# Ranking antibody variants against the FmdB zinc ribbon protein

The starting design is an antibody Fv that sits across strands and loops of its target, a bacterial regulatory protein FmdB zinc ribbon domain-containing protein.

Target sequence: MKFLYKFACFDCRVAFKRRATKESNTGSTWQADSEVVHNCPNCGRRMAFLGRNFRAPKQSDKNRWQSAMLLWEAGFRYCGSGYHEDPALPESKAEAIEFIKNNLSHTQRIASGSCWEKYI

Starting design: VH: QITLKESGPTLVKPTQTLTLTCTVSGFSLTKYAVNWIRQPPGKALEWLGVIYGNGSKEYNAAFMSRLTITKDNSKNQVVLTMNNMDPVDTATYYCARVKVEYGVAVLAYWGQGTLVTVSS VL: DIQMTQSPSSLSASVGDRVTITCKASQDIYGFLAWYQQKPGKAPKLLIYDASTRATGVPDRFSGSGYGTDFTFTISSLQPEDIATYFCQQLYSPYYTFGQGTKLEIK

Structure prediction before any mutation:
């Protein structure tokens, strides 16, 4: 059975479950990016791949959505089997900004992203 | 309250162009996709196309050569234009908005529909 | 296109009966299926999404199940106001496709 992963539209503050691998690939819980492009079925913009373990906040919870966006931009993904000892990803904007500065070697920071440098 | 209402001619002659307007209330067309769906008498619903919040569009391949969907965000109007109408295009035409708060793009809000008859 | 095959095409049952309608997808759509009720002369009404989740305000007697290609919609105890056509819709592809419908009548 193929895994479904969470893709977010930060503009609409919603997430959708979609496959992130080509037909022949079951994928990994440590996947950093998607092999398949998905657009938001609401606004039409390309969605961000967040990973299998992402749990979307309520649409009205702007603070938690801003945290998720900052972490995504900094290369973090909601990934893994749970066998690591790094701290859990934060759920507020203020915590995320500080977290990124102090956790650049974090196990879940697995994507190459140009945005992380603006937090240093 | 979210509402959609279709308006336009109820009788169209073969080869003529149909123009239907969906007037919406209770939500912004910049934030939500609007779909057009039709139902021939006694037959299944057929999806025609969508215009997304960002203005991009997708059409059912069976209709794309003669179908155009446009919108005016400030007037809360979505317009369906279908060229070269034929008696087989006789159907009730609906506009419908997706609801994305469930984490799926489901057609939860429908207009009342308008019957368009194509005959000489 | 993902084809949705629905059965039966029509059904007659008594008040209080359990009614079961099935929907089959031409390919794996995971759990991305919706069920609608359409009364004569009215727009469709969403009953079920994600194969089994009731929409807000939908009575408990309506339920859905399934995953992959085979899906079932059930009315546990048929009521007089349930006279309608019921149909499924796949939500997997943005090119939405619908089942042909099941017309439900009361004996």
């Amino acid at each position: 059975m193929k895994f479904l992963y969470k893709f977010a539209c930060f503009d609409c503050r919603v997430a959708f479950k979609r496959r992130a691998t080509k037909e022949s690939n079951t994928g990994s819980t440590w996947q950093a990016d998607s092999e398949v492009v998905h657009n938001c079925p609401n606004c039409g913009r390309r969605m961000a791949f967040l990973g299998r373990n992402f749990r979307a906040p309520k649409q009205s919870d702007k603070n938690r959505w801003q945290s998720a966006m900052l972490l995504w931009e900094a290369g973090f993904r909601y990934c893994g089997s749970g066998y690591h000892e790094d701290p859990a990803l934060p759920e507020s904007k203020a915590e995320a900004i500080e977290f990124i500065k102090n956790n650049l070697s974090h196990t879940q920071r697995i994507a190459s992203g140009s945005c992380w440098e603006k937090y240093i | 309250q979210i509402t959609l209402k279709e308006s336009g001619p109820t009788l169209v002659k073969p080869t003529q162009t149909l123009t239907l307007t969906c007037t919406v209330s209770g939500f912004s067309l910049t934030k939500y996709a609007v779909n057009w769906i039709r139902q021939p008498p006694g037959k299944a619903l057929e999806w025609l196309g969508v215009i997304y919040g960002n203005g991009s569009k997708e059409y059912n391949a069976a209709f794309m050569s003669r179908l155009t969907i446009t919108k005016d965000n400030s007037k809360n109007q979505v317009v369906l234009t279908m060229n070269n109408m034929d008696p087989v295009d006789t159907a009730t035409y609906y506009c419908a908005r997706v609801k994305v708060e469930y984490g799926v793009a489901v057609l939860a809000y429908w207009g009342q529909g308008t019957l368009v008859t194509v005959s000489s | 296109d993902i084809q949705m095959t629905q059965s039966p095409s029509s059904l007659s049952a008594s008040v209080g009966d359990r009614v079961t309608i099935t929907c089959k997808a031409s390919q794996d759509i995971y759990g991305f299926l919706a069920w609608y009720q359409q009364k004569p002369g009215k727009a469709p009404k969403l009953l079920i999404y994600d194969a089994s989740t009731r929409a807000t305000g939908v009575p408990d007697r309506f339920s859905g199940s399934g995953y992959g290609t085979d899906f079932t919609f059930t009315i546990s105890s048929l009521q007089p106001e349930d006279i309608a056509t019921y149909f499924c819709q796949q939500l997997y592809s943005p090119y939405y496709t619908f089942g042909q419908g099941t017309k439900l009548e009361i004996k």

Numbering runs sequentially along each chain. Binder residues carry the label VH or VL, and unlabelled residues belong to the target. All structures and binding effects here are computed, not measured, and may be mistaken.

CDR-H1 and CDR-H2 meet the target loop from Pro41 to Gly44, forming backbone hydrogen bonds with Asn42 and Cys43. CDR-H3 rests on Val14, Phe16 and Pro41, while CDR-L1 lies against Leu4 and Lys17. This design is the first running best.

## 1. VH Gly103→Glu / VL Tyr92→Phe

VH Gly103 in CDR-H3 only grazes Ala15 and Phe16, and VL Tyr92 in CDR-L3 hardly reaches Arg19. What happens when one gains an acid and the other loses its hydroxyl?

Prediction: Computed binding goes up, and both mutations are kept. VH Glu103 forms a salt bridge with Lys6, hydrogen-bonds to the backbones of Lys17 and Ala56, and lies along Ala15 and Phe16. VL Phe92 settles against Arg19, and VL Asp50 pairs with Lys17. The glutamate's contacts suggest a reason, but neither mutation is tested alone.

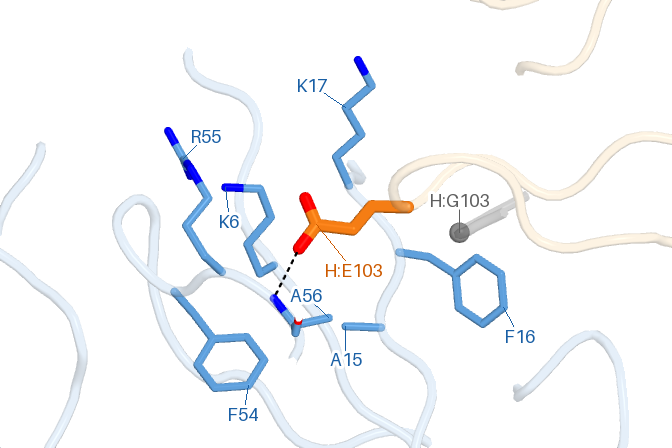
VH Gly103→Glu near Lys6, Phe16, Lys17 and Ala56, with the old side chain gray, the new one orange and target residues blue. In every panel, a dashed line is a polar contact in that particular model; the text follows the consensus of the predictions, so the two can differ.

## 2. VH Asn54→Arg / VL Phe32→Tyr

VH Asn54 in CDR-H2 hydrogen-bonds to the Cys43 backbone, and VL Phe32 in CDR-L1 rests on Leu4 and Lys17. How do arginine and tyrosine compare?

Prediction: The candidate comes out far behind the running best. VH Arg54 loses the Cys43 hydrogen bonds and sits near Arg45, where like charges probably repel. VL Tyr32 bonds to the Lys17 backbone but leaves Leu4. Either mutation could be costly.

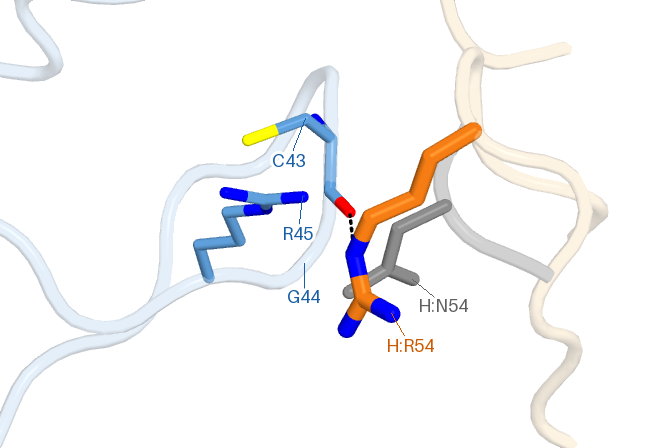
VH Asn54→Arg beside Cys43, Gly44 and Arg45.

## 3. VH Lys31→Ser / VL Phe32→Asp

VH Lys31 in CDR-H1 brushes Cys12, Asn42 and Cys43, while VL Phe32 covers Leu4 and Lys17. What do short polar side chains do here?

Prediction: The pair underperforms in silico and is dropped. VH Ser31 stays peripheral, and VL Asp32 only skims Lys17 and Arg18. Lost aromatic packing is a plausible cause, though the serine may contribute.

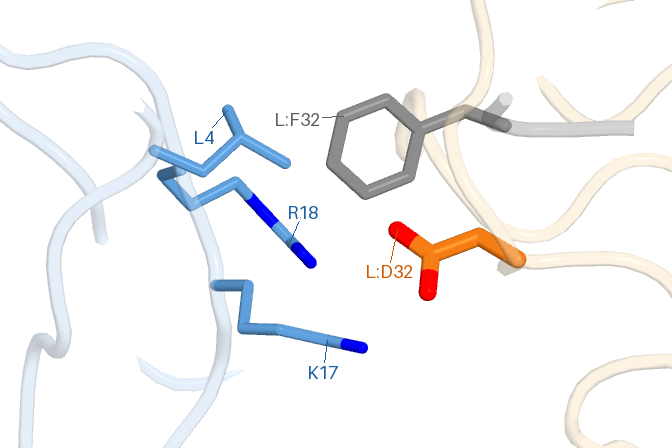
VL Phe32→Asp with Leu4, Lys17 and Arg18.

## 4. VH Asn54→Leu / VH Glu103→Arg

VH Asn54 bonds to Cys43, and VH Glu103 pairs with Lys6 while lying along Ala15 and Phe16. What follows from making the first nonpolar and reversing the second's charge?

Prediction: Computed binding goes down, so the running best stands. VH Leu54 touches Cys43 and Arg45 without hydrogen bonding. VH Arg103 holds Ala56 but gives up the Lys6 salt bridge, the Lys17 backbone bond and the strand packing. Losses at both sites may add up.

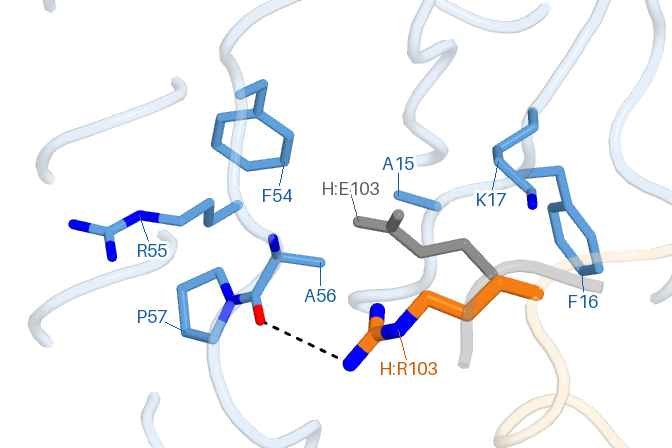
VH Glu103→Arg among Ala15, Phe16, Lys17 and Ala56.

## 5. VH Val98→Ile

VH Val98 in CDR-H3 is just within reach of Pro41 and Asn42. Does an extra carbon matter?

Prediction: The candidate is about level with the running best and is not kept. VH Ile98 packs against Pro41, apparently too small a gain to register.

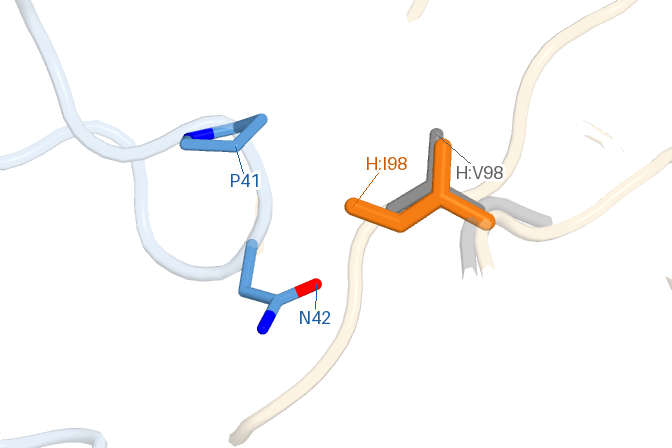
VH Val98→Ile next to Pro41 and Asn42.

## 6. VH Tyr102→Asp

VH Tyr102 in CDR-H3 has no lasting contact with the target. What does a small acid do in its place?

Prediction: This candidate outperforms the running best in silico and replaces it. VH Asp102 only grazes Lys17, but nearby VH Val104 now packs against that lysine. Direct contacts explain little; removing the bulky ring may let the loop settle differently.

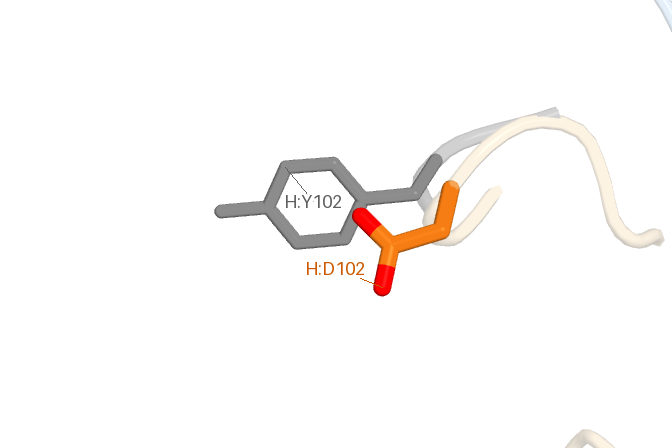
VH Tyr102→Asp, with no target residue near enough to draw.

## 7. VH Gly53→Leu / VL Tyr30→Leu

VH Gly53 in CDR-H2 shares a backbone hydrogen bond with Asn42. VL Tyr30 in CDR-L1 lies against Lys2, Leu4 and Arg19. How does leucine fare at both sites?

Prediction: Computed binding goes down sharply, and neither mutation is kept. The modelled complex is too uncertain for its contacts to be read. Crowding at the glycine and loss of the ring are both possible causes.

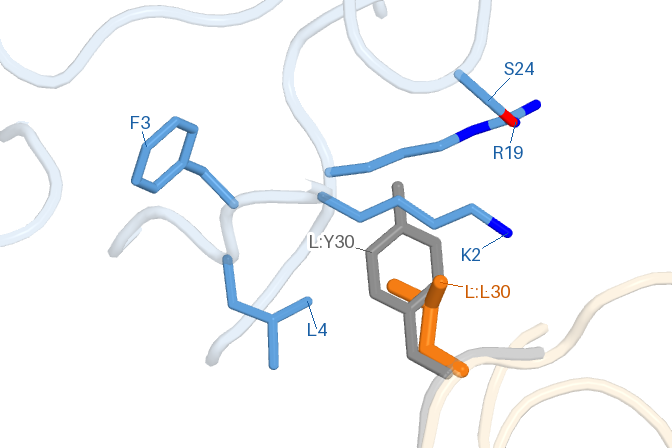
VL Tyr30→Leu with Lys2, Leu4 and Arg19.

## 8. VH Gly53→Arg / VH Val104→Lys

VH Gly53 bonds to the Asn42 backbone, and VH Val104 in CDR-H3 leans on Lys17. What is the effect of two long, positive side chains?

Prediction: The pair falls far behind in the prediction and is set aside. VH Arg53 presses on Cys12 and Cys43, while VH Asn54 loses its hold on Cys43. VH Lys104 sits near the like-charged Lys17. A disturbed CDR-H2 and charge repulsion may both contribute.

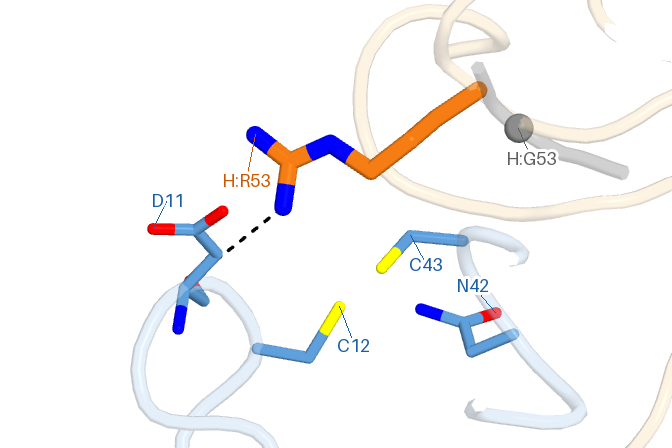
VH Gly53→Arg near Cys12, Asn42 and Cys43.

## 9. VH Tyr52→Val

VH Tyr52 in CDR-H2 spans Pro41, Cys43 and Gly44. What changes with a compact, branched side chain?

Prediction: Valine underperforms in silico, so tyrosine stays. VH Val52 still meets Cys43 and Gly44 but misses Pro41. Packing also lapses between VH Ala33 and Asn42, and between VH Ala105 and Pro41. The ring seems to help seat this whole target loop.

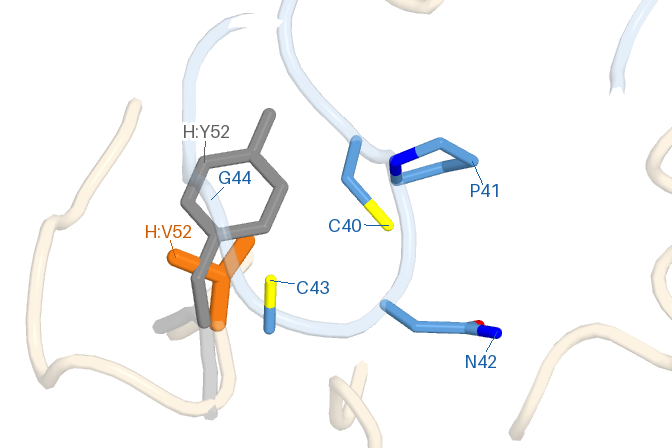
VH Tyr52→Val against the target loop from Cys40 to Gly44.

## 10. VL Phe92→Leu

VL Phe92 rests against Arg19. How does a smaller hydrophobic residue compare?

Prediction: Computed binding is essentially unchanged, and the running best keeps phenylalanine. VL Leu92 makes no stable target contact, which suggests that the ring's packing on Arg19 is worth little.

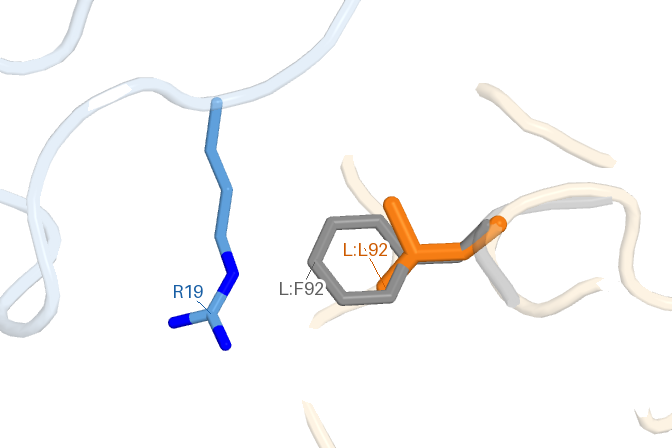
VL Phe92→Leu beside Arg19.

## 11. VH Gly53→Ile / VL Asp28→Asn

VH Gly53 bonds to Asn42, and VL Asp28 in CDR-L1 forms a salt bridge with Lys2. What comes of adding bulk to one and neutralizing the other?

Prediction: The candidate underperforms by a wide margin in silico and is discarded. VH Ile53 keeps its Asn42 bond and touches Cys43, but VH Ala33 and VH Asn54 lose their backbone-to-backbone bonds with that loop. VL Asn28 lets go of Lys2. Every replacement of VH Gly53 so far accompanies a large drop, suggesting a tight space, though each comes with a second mutation.

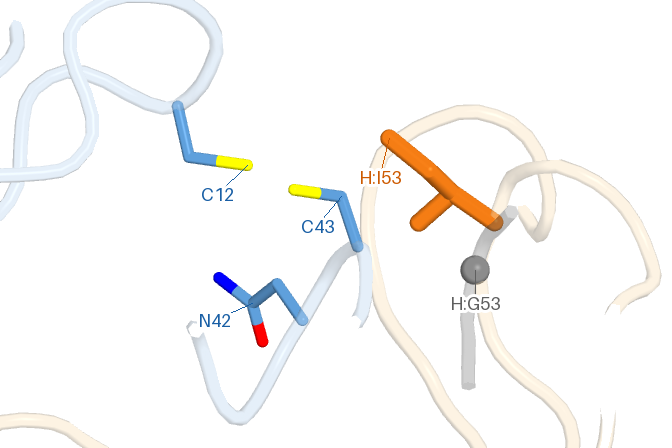
VH Gly53→Ile with Cys12, Asn42 and Cys43.

## 12. VH Tyr52→Val / VH Asn54→Ser

VH Tyr52 covers Pro41, Cys43 and Gly44, and VH Asn54 packs against the latter two while bonding to Cys43. What if both shrink?

Prediction: The pair comes out behind, leaving the running best in place. VH Ser54 preserves the hydrogen bonds but not the packing, and VH Val52 again misses Pro41. Valine alone lowers computed binding in candidate 9, so it may account for this result.

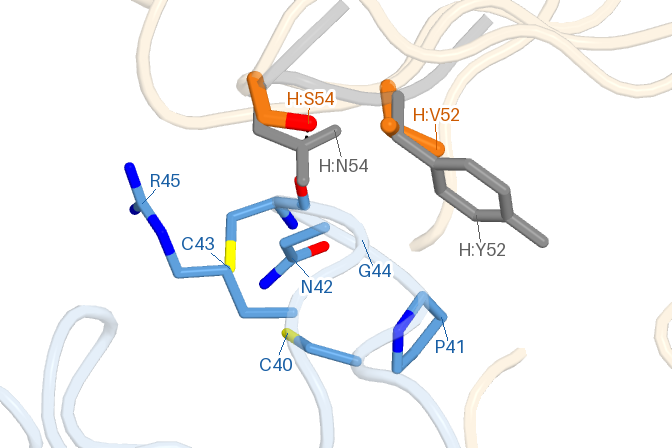
VH Tyr52→Val / VH Asn54→Ser along the target loop from Cys40 to Arg45.

## 13. VH Glu58→Leu / VL Phe92→Asp

VH Glu58 in CDR-H2 skims Asn39, and VL Phe92 lies on Arg19. What happens when the first site loses an acid and the second gains one?

Prediction: The candidate comes out ahead and becomes the running best. VL Asp92 forms salt bridges with Arg18 and Arg19. New hydrogen bonds involving backbone atoms link VL Leu91 and VL Asp92 to Arg18, and VL Asp28 to Arg19. VH Leu58 has no persistent contact, so charge pairing is the likelier explanation, although it is not isolated.

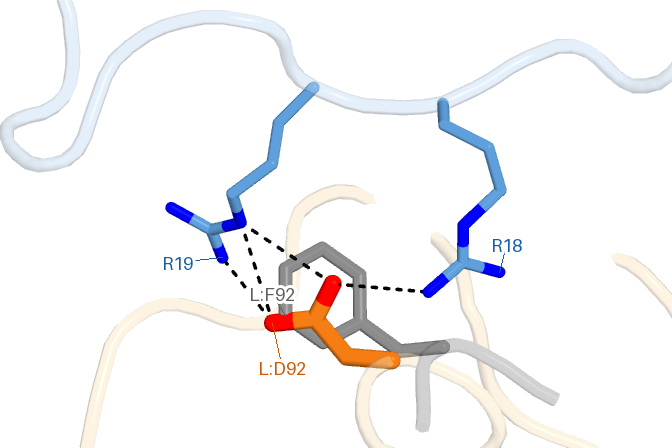
VL Phe92→Asp beside Arg18 and Arg19.

## 14. VL Tyr30→Phe / VL Asp92→Trp

VL Tyr30 contacts Lys2, Leu4 and Arg19, while VL Asp92 pairs with Arg18 and Arg19. How does a more hydrophobic surface fare?

Prediction: Computed binding goes down, and both mutations are dropped. VL Trp92 packs against Leu4 and Arg19, but the salt bridges and neighbouring hydrogen bonds disappear. VL Phe30 also loses Arg19. The added packing probably cannot replace that polar network.

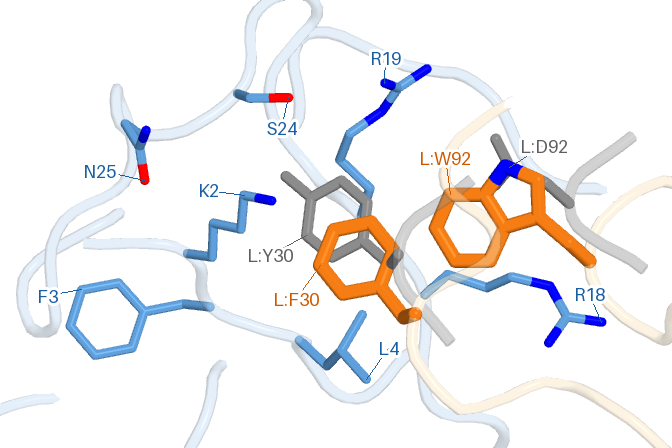
VL Tyr30→Phe / VL Asp92→Trp with Lys2, Leu4, Arg18 and Arg19.

## 15. VH Val98→Ile / VH Asp102→Ser

VH Val98 lightly touches Pro41 and Asn42, as VH Asp102 does Lys17. Do added bulk and a removed charge shift the balance?

Prediction: The result is roughly a tie, and the running best is retained. Both new residues make the same faint contacts as the old. Since VH Ile98 is neutral alone, the gain in candidate 6 probably owes more to removing tyrosine than to adding charge.

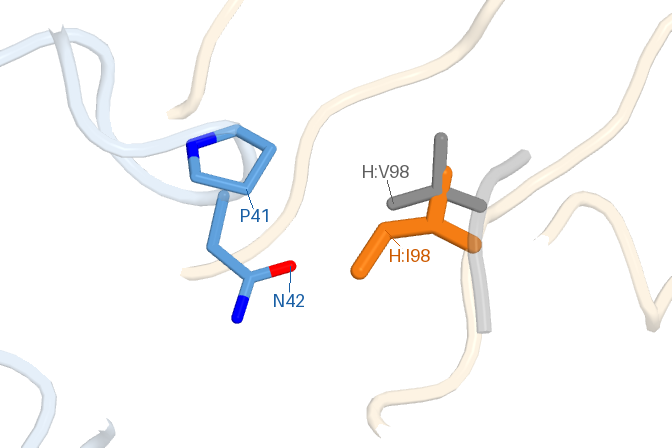
VH Val98→Ile near Pro41 and Asn42.

## 16. VH Val104→Pro / VL Phe32→Pro

VH Val104 rests on Lys17, and VL Phe32 now touches Leu4, Lys17 and Arg18. What does proline, which restricts the backbone, do in these loops?

Prediction: This candidate ends up behind in the prediction and is not carried forward. VH Pro104 shifts to Val14 and Phe16, and VL Pro32 keeps only Arg18. Contacts around Pro41 and Asn42 also rearrange, so altered loop shapes may compound the lost packing.

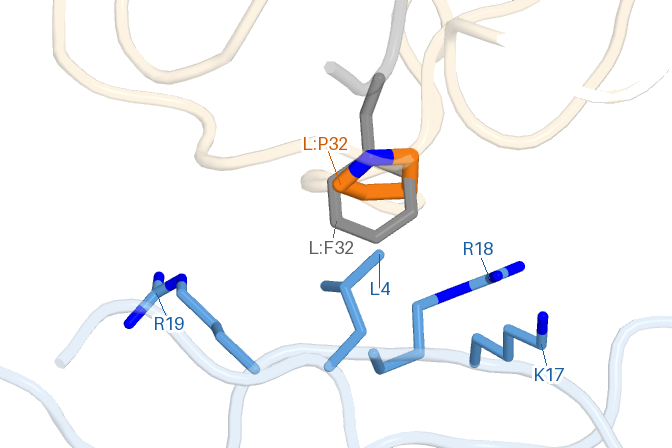
VL Phe32→Pro among Leu4, Lys17, Arg18 and Arg19.

## 17. VH Glu103→Tyr / VL Asp50→Lys

VH Glu103 forms a salt bridge with Lys6, and VL Asp50 in CDR-L2 forms one with Lys17. What if both acids are replaced?

Prediction: Computed binding holds about steady, and the running best stays. Both salt bridges go, and VL Lys50 sits near the like-charged Lys17. However, VH Tyr103 keeps the Lys17 backbone bond, adds a hydrogen bond to Ala56 and packs broadly, which may offset those losses.

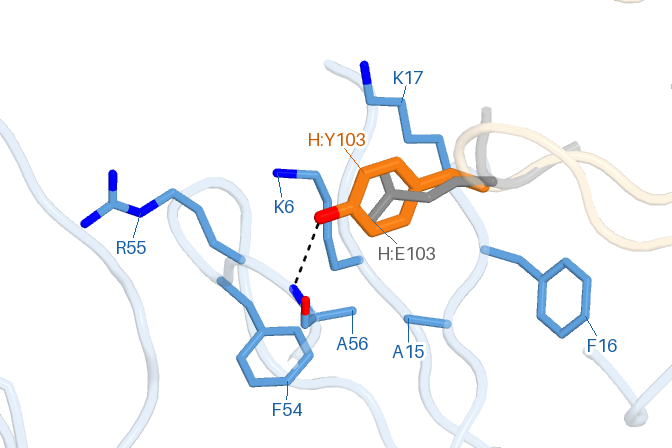
VH Glu103→Tyr with Lys6, Ala15, Phe16, Lys17 and Ala56.

## The overall best

Candidate 13 leads the series, with computed binding far above the start and a confidently modelled interface. Relative to the start, it carries VH Glu58→Leu / VH Tyr102→Asp / VH Gly103→Glu / VL Tyr92→Asp.

Final design: VH: QITLKESGPTLVKPTQTLTLTCTVSGFSLTKYAVNWIRQPPGKALEWLGVIYGNGSKLYNAAFMSRLTITKDNSKNQVVLTMNNMDPVDTATYYCARVKVEDEVAVLAYWGQGTLVTVSS VL: DIQMTQSPSSLSASVGDRVTITCKASQDIYGFLAWYQQKPGKAPKLLIYDASTRATGVPDRFSGSGYGTDFTFTISSLQPEDIATYFCQQLDSPYYTFGQGTKLEIK

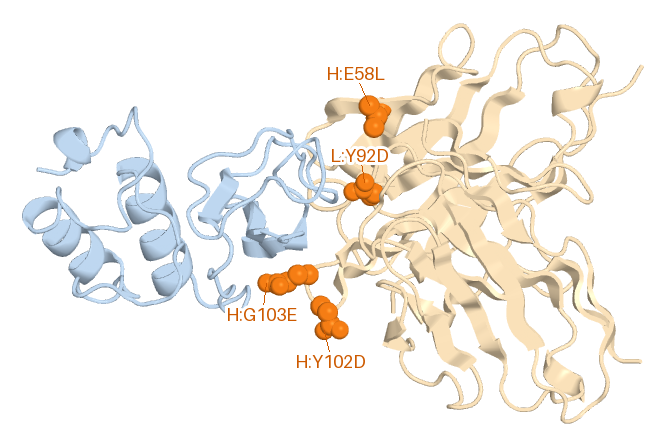
The final complex, with the target pale blue, the binder pale orange and side chains that differ from the start as orange spheres.

## What this target wants from a binder

At the Pro41 to Gly44 loop, the predictions favor a close backbone fit through VH Ala33, VH Gly53 and VH Asn54, supported by the large ring of VH Tyr52. Among these, only the ring is tested by a single mutation.

Along the Ala15 to Lys17 strand, they favor a residue at VH 103 that packs while keeping the backbone bond to Lys17, as glutamate and tyrosine both do. At VH 102, a small polar residue is preferred to tyrosine.

On the basic surface facing VL, they favor aspartate at VL 92 for Arg18 and Arg19, with VL Tyr30 and VL Phe32 covering Leu4. VL Asp28 and VL Asp50 pair with Lys2 and Lys17, though not every salt bridge appears essential.

The predictions argue against bulk at VH 53, arginine or leucine at VH 54, arginine at VH 103, lysine or proline at VH 104, and replacing VL Phe32. These cautions all come from paired mutations, so the share of each is uncertain.